Client: My target is a DUF2695 domain-containing protein from Actinomycetes: MTSTPLDEAEEYLRDLARRMTDPADGECLHCYVFRMLTFGCAGLRWARRYREARAPAATALVRRLRSRGAGCDCEIFWNAFTLRSEFMVVKAWMDPDLGLMKEDPEYPDPMPACRGVRRGSTQPCALWRAQSRYDRAYGW

My starting antibody Fv is: VH: QITLKESGPTLVKPTQTLTLTCTFSGFPKTSRPRDVSWIRQPPGKALEWLALIFLGFIQLNNPSLKSRLTVTKDTSKNQVVLTMTNMDPVDTATYYCARIRLRTPFPYWGQGTLVTVSS VL: DIQMTQSPSSLSTSVGDRVTITCRASQGIGDGVAWYQQKPGKAPKLLIYEASNLASGVASRFSGSGSGTDFTFTISSLQPEDVATYFCQQYYFSPLTFGQGTKLEIK

Predicted complex (target, then binder):
């Protein structure tokens, strides 16, 4: 006899919290982590959560992310991956004195739906690409 | 032309909370504040990065300052606000806000505001 | 945290001389280094980003090089207006960190 009403309530609450933070079916690592960053960045907690839930065989995930400069979930997008340019938003407007004005590209709000990945994959869906040195030179 | 300006108190007593505002100008009115960082410099010492907002919502804080820092964005006013709790005389510094452009370093800085923490 | 160790801490030299300042990162940071000039009472001014790219409007006598852990900033021919403190900064890993600075003076 190892189960009490208190133990059952704790398990229910733990299960509920897990369901609220689970990756969606077919959701890629990058889309999952991106939306979970609304809860803040603390190490690679969301990337690890994804691996545990969807890709347990990907035991090198943390090492691979760190090799691309991502020691925390935020750095996945700071250093390693970015939204592909065709999904970026560039707001533009006509200034009566200066003509056509454009803002820098930015991520859309809301984000496009995840394009999906195979079960067990830690690869990005078609929304994302690995960053290159040209991305780092952008910004003037 | 894009400009940034820091505003807030220049004298704060120990234990008080500092609130600084970074105001952007030269942006179209429909534009929201871009990615912004707070940096400070104690007199005669190195620059210290405090926090930034990345991709419009991701907050990165210097872990050495932990829960003392809060950065909030008011897009309706083109403002970013730094709140820093429990001020101490060692926090005396010039505080800057600076713009980040998609992972590039800080090409645009405000003029800075000196905040002195003393009784 | 990435420590940026800058050398020398101060330097006094003559107009027209070549100036070299170095920064060493405590671990590899690719080319994620910027260099700034700061004059008294002023905000830093970005000179170099991505280790070697000259920022817009910056004089060509300023240059940068390096990758990984060892970075160099050079003024090819020192001018009187170059008297300032110079800082390196890494922006590859959070937290973003700065070197302690090099104060440059003219003899």
């Amino acid at each position: 006899m190892t189960s009490t009403p208190l133990d059952e309530a704790e398990e229910y609450l733990r299960d509920l919290a897990r369901r609220m933070t689970d990756p969606a079916d077919g959701e890629c690592l990058h889309c999952y982590v991106f939306r979970m960053l609304t809860f803040g960045c603390a190490g690679l907690r969301w990337a690890r959560r994804y691996r545990e839930a969807r890709a347990p065989a990907a035991t090198a995930l943390v090492r691979r992310l760190r090799s691309r400069g991502a020691g925390c979930d935020c750095e996945i997008f700071w250093n390693a991956f970015t939204l592909r340019s065709e999904f970026m938003v560039v707001k533009a407007w006509m200034d009566p004195d200066l003509g056509l004005m454009k803002e820098d590209p930015e991520y859309p709000d809301p984000m496009p739906a995840c394009r999906g990945v195979r079960r067990g994959s830690t690869q990005p869906c078609a929304l994302w690409r690995a960053q290159s040195r040209y991305d780092r030179a952008y910004g003037w | 032309q894009i400009t940034l300006k820091e505003s807030g108190p220049t004298l704060v007593k120990p234990t008080q909370t500092l609130t600084l505002t970074c105001t952007f100008s030269g942006f179209p009115k429909t534009s929201r504040p871009r990615d912004v960082s707070w940096i400070r410099q104690p007199p005669g010492k190195a620059l210290e990065w405090l926090a930034l907002i990345f991709l419009g919502f991701i907050q990165l804080n210097n872990p050495s300052l932990k829960s003392r820092l809060t950065v909030t964005k008011d897009t309706s006013k083109n403002q970013v606000v730094l709140t820093m709790t429990n001020m101490d005389p060692v926090d005396t510094a010039t505080y800057y806000c600076a713009r980040i452009r998609l992972r590039t370093p800080f090409p645009y800085w405000g003029q800075g505001t000196l905040v002195t923490v003393s009784s | 945290d990435i420590q940026m160790t800058q050398s020398p801490s101060s330097l006094s030299t003559s107009v027209g001389d070549r100036v070299t300042i170095t920064c060493r990162a405590s671990q590899g940071i690719g080319d994620g280094v910027a260099w700034y000039q700061q004059k008294p009472g002023k905000a830093p001014k970005l000179l170099i980003y991505e280790a070697s790219n000259l920022a817009s409007g910056v004089a060509s006598r300023f240059s940068g090089s390096g990758s990984g852990t060892d970075f160099t900033f050079t003024i090819s021919s020192l001018q009187p207006e170059d008297v300032a403190t110079y800082f390196c900064q890494q922006y590859y890993f959070s937290p973003l960190t700065f070197g302690q600075g090099t104060k440059l003076e003219i003899k």

Where do they meet?

Consultant: I mark antibody residues HC (heavy chain) or LC (light chain), numbered sequentially along each; unmarked residues are the target's. Structures and binding changes alike come from computed models of each variant's interface, not from measurements.

CDR-H2 lays hydrophobic side chains against Phe34, Leu37, Thr38, Cys74, Phe77 and Trp78. CDR-L3 hydrogen-bonds through its backbone to Glu75, Trp78 and Asn79. HC arginines pair with Asp104 and Glu106, while CDR-H3 and the light chain share the stretch from Asp135 to Trp140.

Client: HC Pro33, in CDR-H1, has no lasting target contact. Would I regret ordering HC p.Pro33Leu?

Consultant: No, predicted binding improves, and this becomes the baseline. The leucine makes no stable contact either. Elsewhere, LC Glu50 gains a salt bridge to Arg136, while LC Tyr92 stops touching that arginine. Replacing a rigid proline may let the loop settle differently, an indirect benefit.

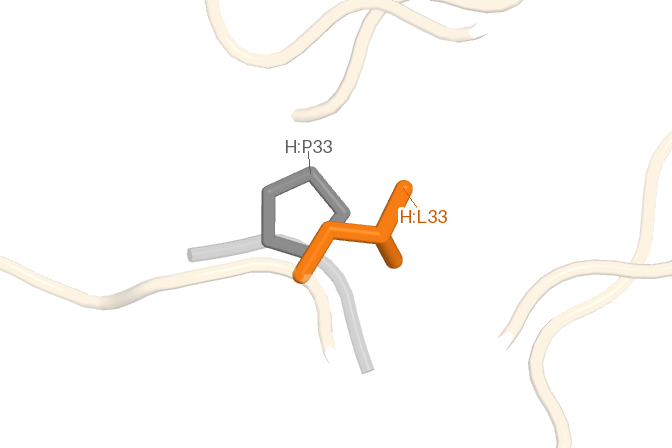
HC p.Pro33Leu, old side chain gray and new orange, with no target residue (blue in other close-ups) near enough to draw. Only one of the repeated predictions is pictured each time, with dashes for its possible hydrogen bonds; the description keeps to bonds found in a majority of the models.

Client: LC Gly32, in CDR-L1, also lacks a regular partner. Is LC p.Gly32Asp favourable?

Consultant: No, it is predicted to be unfavourable, so the baseline stays. The aspartate lies against Arg136 and forms a salt bridge, but LC Glu50 loses its packing there. In this setting, the two acids may compete for one arginine.

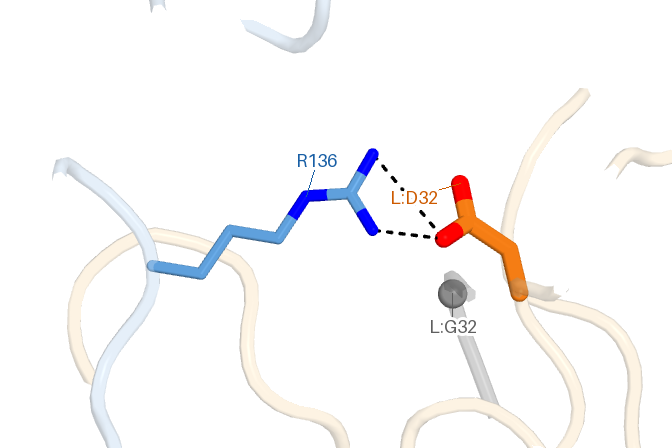
LC p.Gly32Asp with target Arg136.

Client: HC Ser31, in CDR-H1, now just grazes Glu103. Does HC p.Ser31Lys do anything to binding?

Consultant: Yes, it greatly weakens predicted binding and is dropped. The lysine rests against Glu103 and forms a salt bridge with Asp104, and LC Phe93 gains contact with Glu75. Those gains don't explain the loss. Possibly another positive charge fits poorly among the HC arginines already facing this acidic loop.

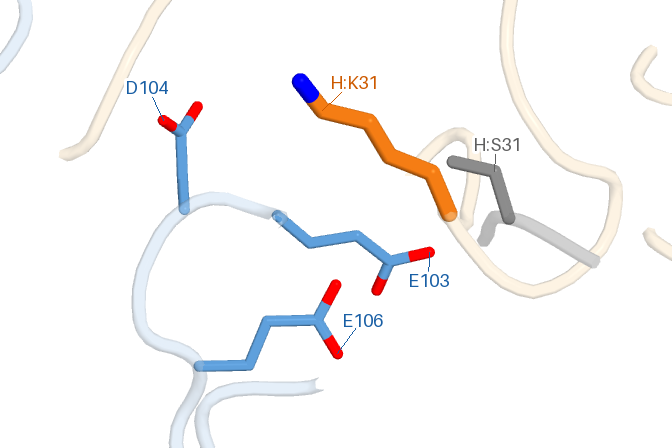
HC p.Ser31Lys with target Glu103, Asp104 and Glu106.

Client: HC Phe54, in CDR-H2, sits against Phe77 and Trp78. What does HC p.Phe54Asp mean for target engagement?

Consultant: Far weaker engagement is predicted, and the baseline stands. The variant cannot be placed reliably, so its contacts are unknown. The likely cause is that a small, charged side chain cannot cover two aromatic rings and is costly to bury against them.

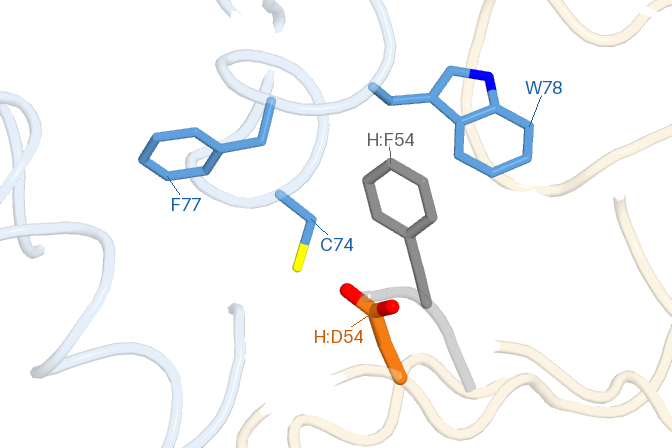
HC p.Phe54Asp laid onto the earlier pose, with target Cys74, Phe77 and Trp78.

Client: LC Phe93, in CDR-L3, touches Gly69. Which way does LC p.Phe93Thr shift affinity?

Consultant: Sharply downward in the prediction, so the phenylalanine stays. Again, no dependable binding arrangement emerges. The Gly69 contact alone hardly explains this; perhaps a beta-branched threonine disturbs a loop whose neighbouring residues bind through their backbone.

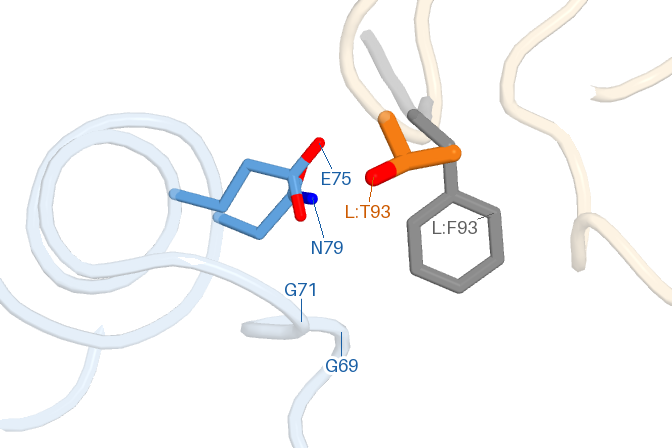
LC p.Phe93Thr laid onto the earlier pose, with target Gly69, Gly71, Glu75 and Asn79.

Client: HC Leu60, in CDR-H2, touches Cys41 and Cys74. In CDR-H3, HC Leu102 brushes Pro105, while HC Arg103 meets Trp78, Gln131 and the like-charged Arg136, hydrogen-bonding to Gln131 and the Asp135 backbone. Would I regret HC p.Leu60Ile + p.Leu102Gly + p.Arg103Ile?

Consultant: Probably; modelled binding gets worse, and the design is set aside. The pose shifts: HC Ile60 touches Cys74 and Trp78, HC Gly102 grazes Asp104, and HC Ile103 lies against Arg136 and Ala137. LC Phe93 gains Glu75, but LC Glu50 loses both packing and salt bridge with Arg136. Isoleucine cannot replace the arginine's hydrogen bonds, a plausible cost, though no single mutation can be blamed.

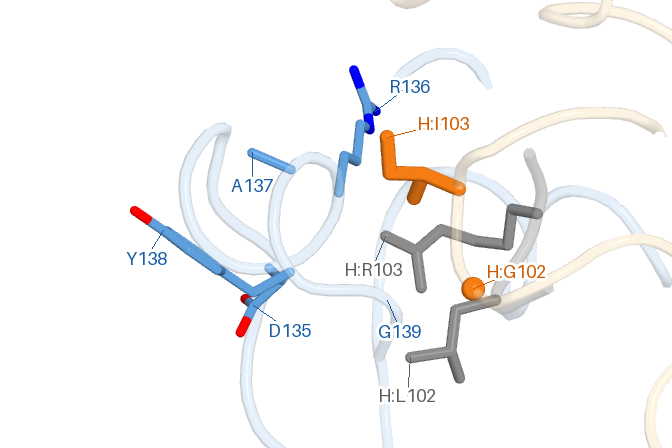
HC p.Arg103Ile + p.Leu102Gly, the old binder laid onto the new pose, with target Asp135 through Gly139.

Client: LC Pro95, in CDR-L3, makes no consistent contact. Is LC p.Pro95Arg a favourable change?

Consultant: Yes, it is predicted to be favourable and joins the baseline. The arginine finds no stable target partner, but neighbouring LC Ser94 gains a hydrogen bond to Glu75 and packing against Glu75 and Trp78. LC Phe93 lets go of Gly69, so that contact appears dispensable. Removing the proline may let the loop fit this helix more closely.

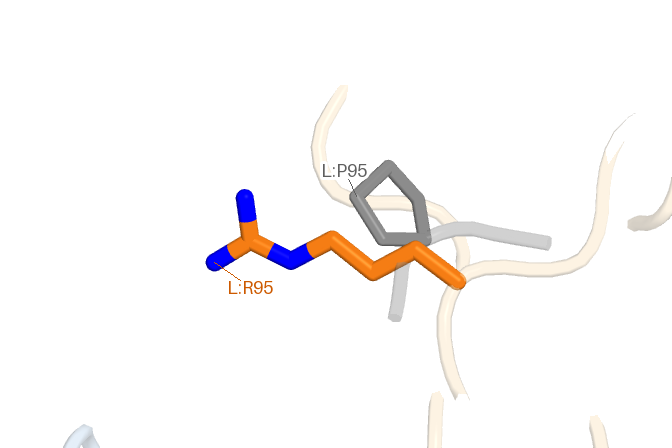
LC p.Pro95Arg, with no target residue close enough to show.

Client: HC Leu102 now rests on Trp140. Does HC p.Leu102Gly alone do anything?

Consultant: Not really; it is neutral in the prediction and is not adopted. The glycine only skims Gly139, and HC Phe57 loses contact with Leu37. The leucine's packing seems to contribute little overall.

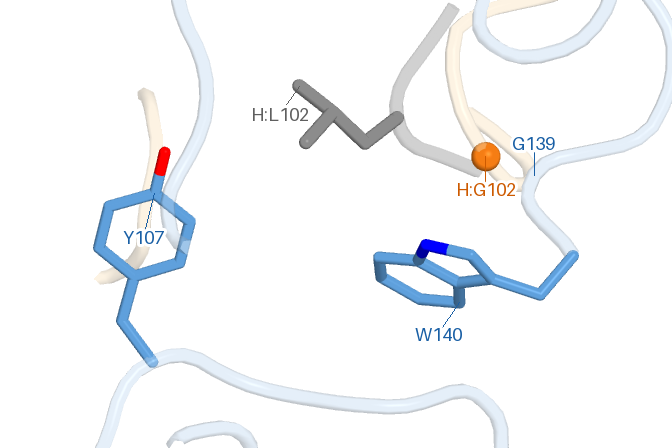
HC p.Leu102Gly with target Tyr107, Gly139 and Trp140.

Client: LC Gly32 still has no regular partner. How does LC p.Gly32Asp affect engagement on the present baseline?

Consultant: Probably no change in predicted engagement, so the glycine stays. The Arg136 salt bridge forms again, and HC Arg34 gains one with Glu106. This time LC Glu50 loses no packing, which may be why the earlier penalty disappears. On neither baseline does the added charge pair bring a benefit.

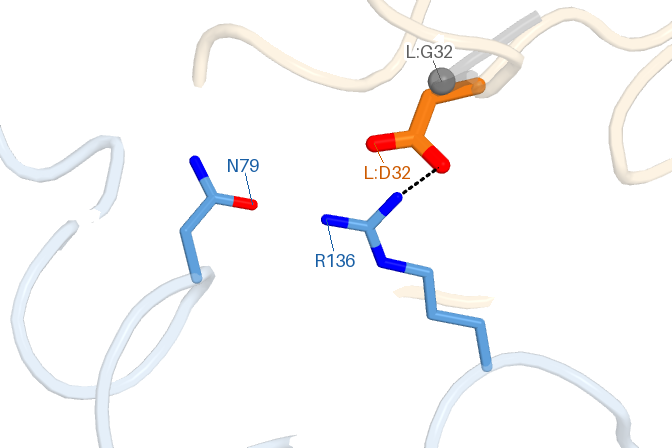
LC p.Gly32Asp with target Asn79 and Arg136.

Client: HC Pro28, in CDR-H1, leans on Trp93. Which way does HC p.Pro28Tyr move affinity?

Consultant: Neither way; expected affinity is about the same, and the baseline holds. The tyrosine keeps Trp93, reaches Lys91 and Glu103, and hydrogen-bonds to Glu103 through its backbone. Covering charged residues that favour water may cost as much as the extra contact earns.

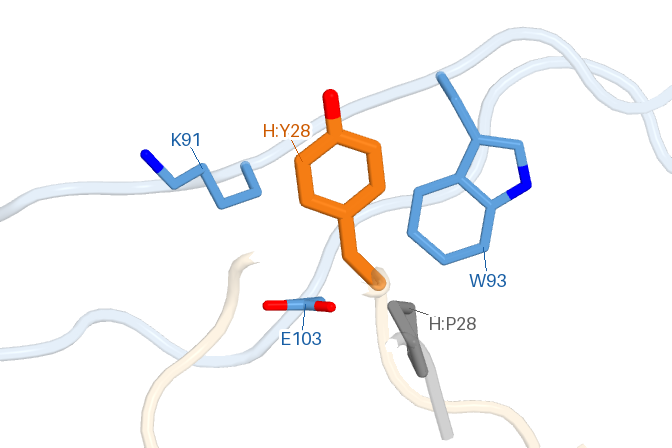
HC p.Pro28Tyr with target Lys91, Trp93 and Glu103.

Client: In CDR-H1, HC Arg32 touches Glu106, and HC Arg34 touches Glu106 and Trp140. HC Leu102 also meets Trp140. Would I regret HC p.Arg32Ser + p.Arg34Ser + p.Leu102Gly?

Consultant: Not really; computed binding is essentially unchanged, though the design is not carried forward. HC Ser32 hydrogen-bonds to Glu106, HC Ser34 grazes it, and HC Gly102 brushes Asp104 and Gly139. HC Arg99 gains a salt bridge to Glu106, and HC Pro28 gains contact with Glu103. These replacements may offset the lost packing, suggesting that the acidic loop accepts several polar arrangements.

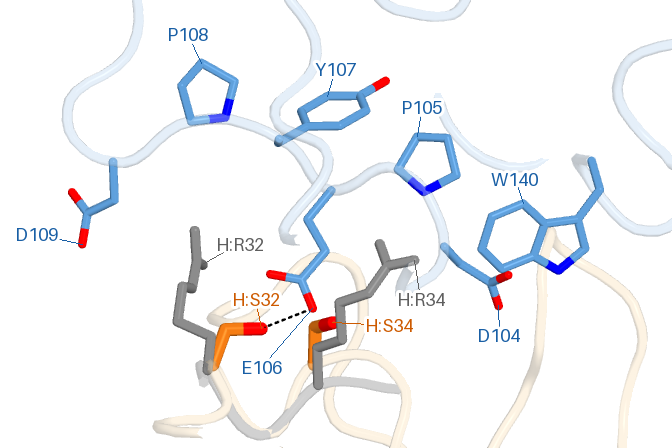
HC p.Arg32Ser + p.Arg34Ser with target Asp104 through Asp109 and Trp140.

Client: LC Glu50, in CDR-L2, lies against Arg136. Is LC p.Glu50Gln favourable?

Consultant: It is predicted to be neither favourable nor harmful, so the glutamate stays. The glutamine touches Arg133, Arg136 and Ala137, hydrogen-bonding to the backbones of Arg133 and Ala137. An amide can donate hydrogen bonds, which may balance the loss of negative charge beside these arginines.

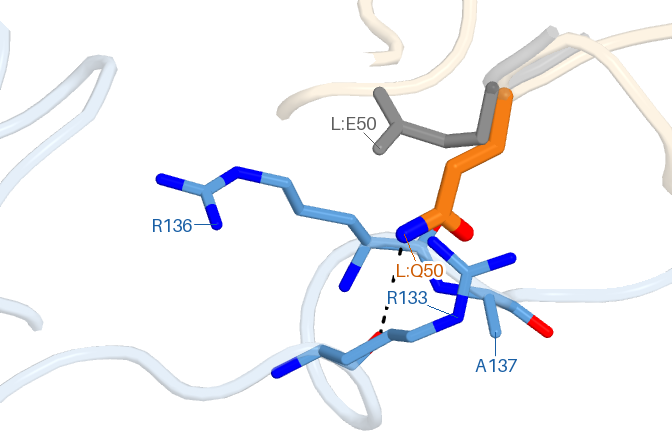
LC p.Glu50Gln with target Arg133, Arg136 and Ala137.

Client: HC Ser31 currently hydrogen-bonds to Glu103. Does HC p.Ser31Gln change binding at all?

Consultant: Not really; the prediction is neutral, and the baseline remains. The glutamine trades that bond for packing against Lys91. Since a long, uncharged side chain is tolerated, lysine's earlier penalty may reflect charge more than size, although the baselines differ.

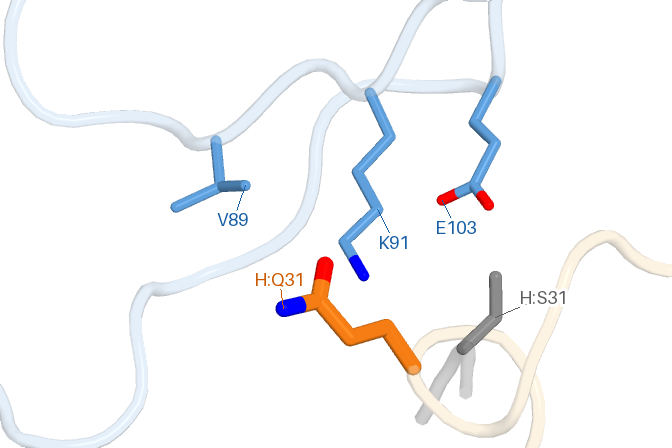
HC p.Ser31Gln with target Val89, Lys91 and Glu103.

Client: HC Arg34 contacts Glu106 and Trp140, HC Leu60 contacts Cys74, and HC Leu102 contacts Trp140. Which way does HC p.Arg34Ser + p.Leu60Ile + p.Leu102Gly shift affinity?

Consultant: Upward; predicted affinity rises, and this becomes the baseline. HC Ser34 just reaches Glu106, HC Ile60 keeps Cys74, and HC Gly102 skims Asp104, while HC Arg101 loses packing against Asp104. These contacts don't explain the gain. Isoleucine may fit better near Cys74, or the smaller residues may ease crowding, but the benefit belongs to the combination.

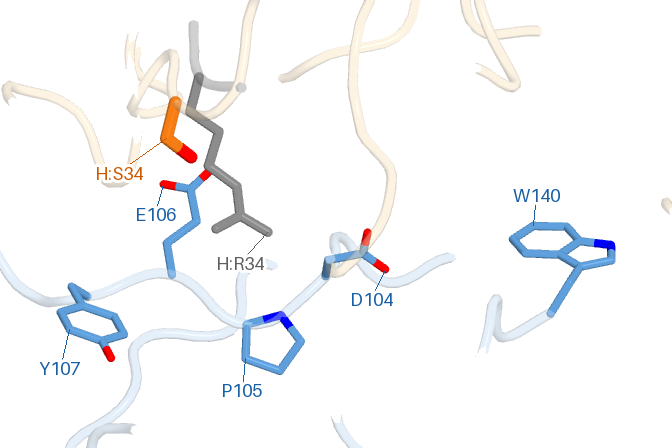
HC p.Arg34Ser with target Asp104 through Tyr107 and Trp140.

Client: Which design is best overall?

Consultant: That last one, predicted to bind far better than the start. It carries HC p.Pro33Leu + p.Arg34Ser + p.Leu60Ile + p.Leu102Gly and LC p.Pro95Arg, and its interface is modelled with confidence.

Its sequence is: VH: QITLKESGPTLVKPTQTLTLTCTFSGFPKTSRLSDVSWIRQPPGKALEWLALIFLGFIQINNPSLKSRLTVTKDTSKNQVVLTMTNMDPVDTATYYCARIRGRTPFPYWGQGTLVTVSS VL: DIQMTQSPSSLSTSVGDRVTITCRASQGIGDGVAWYQQKPGKAPKLLIYEASNLASGVASRFSGSGSGTDFTFTISSLQPEDVATYFCQQYYFSRLTFGQGTKLEIK

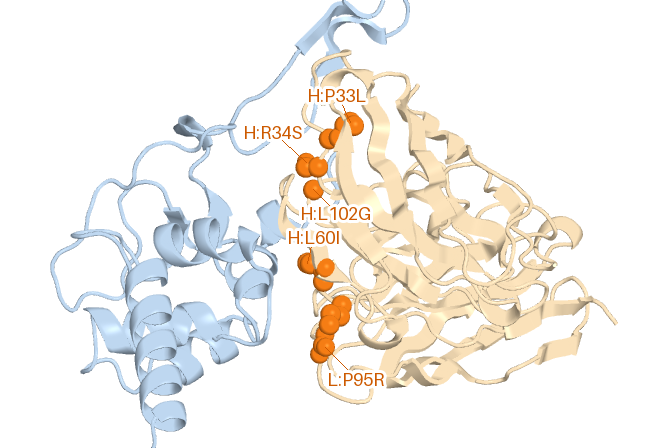
The whole final complex, target pale blue and binder pale orange, with side chains that differ from the start as orange spheres.

Client: What does this target want from a binder?

Consultant: The predictions favour hydrophobic cover for Trp78, supplied by HC Leu52, HC Phe54, HC Ile100 and LC Leu96. HC Phe57, HC Ile58 and HC Ile60 extend it across Phe34, Leu37, Thr38 and Cys74. Alongside, they favour a CDR-L3 whose backbone at LC Tyr91, LC Tyr92 and LC Ser94 bonds to Glu75, Trp78 and Asn79.

Complementary charges complete the modelled interface: HC Arg101 pairs with Asp104, and LC Asp31 and LC Glu50 with Arg136, though glutamine is tolerated at LC 50. HC 34 and HC 102 can be small. Leucine at HC 33 and arginine at LC 95 are favoured over proline, apparently through loop shape.

The predictions argue against aspartate for HC Phe54, threonine for LC Phe93 and lysine at HC 31. Keeping HC Arg103 also looks prudent, although its replacement appears only in a combination. Extra salt bridges or contacts do not by themselves promise stronger predicted binding.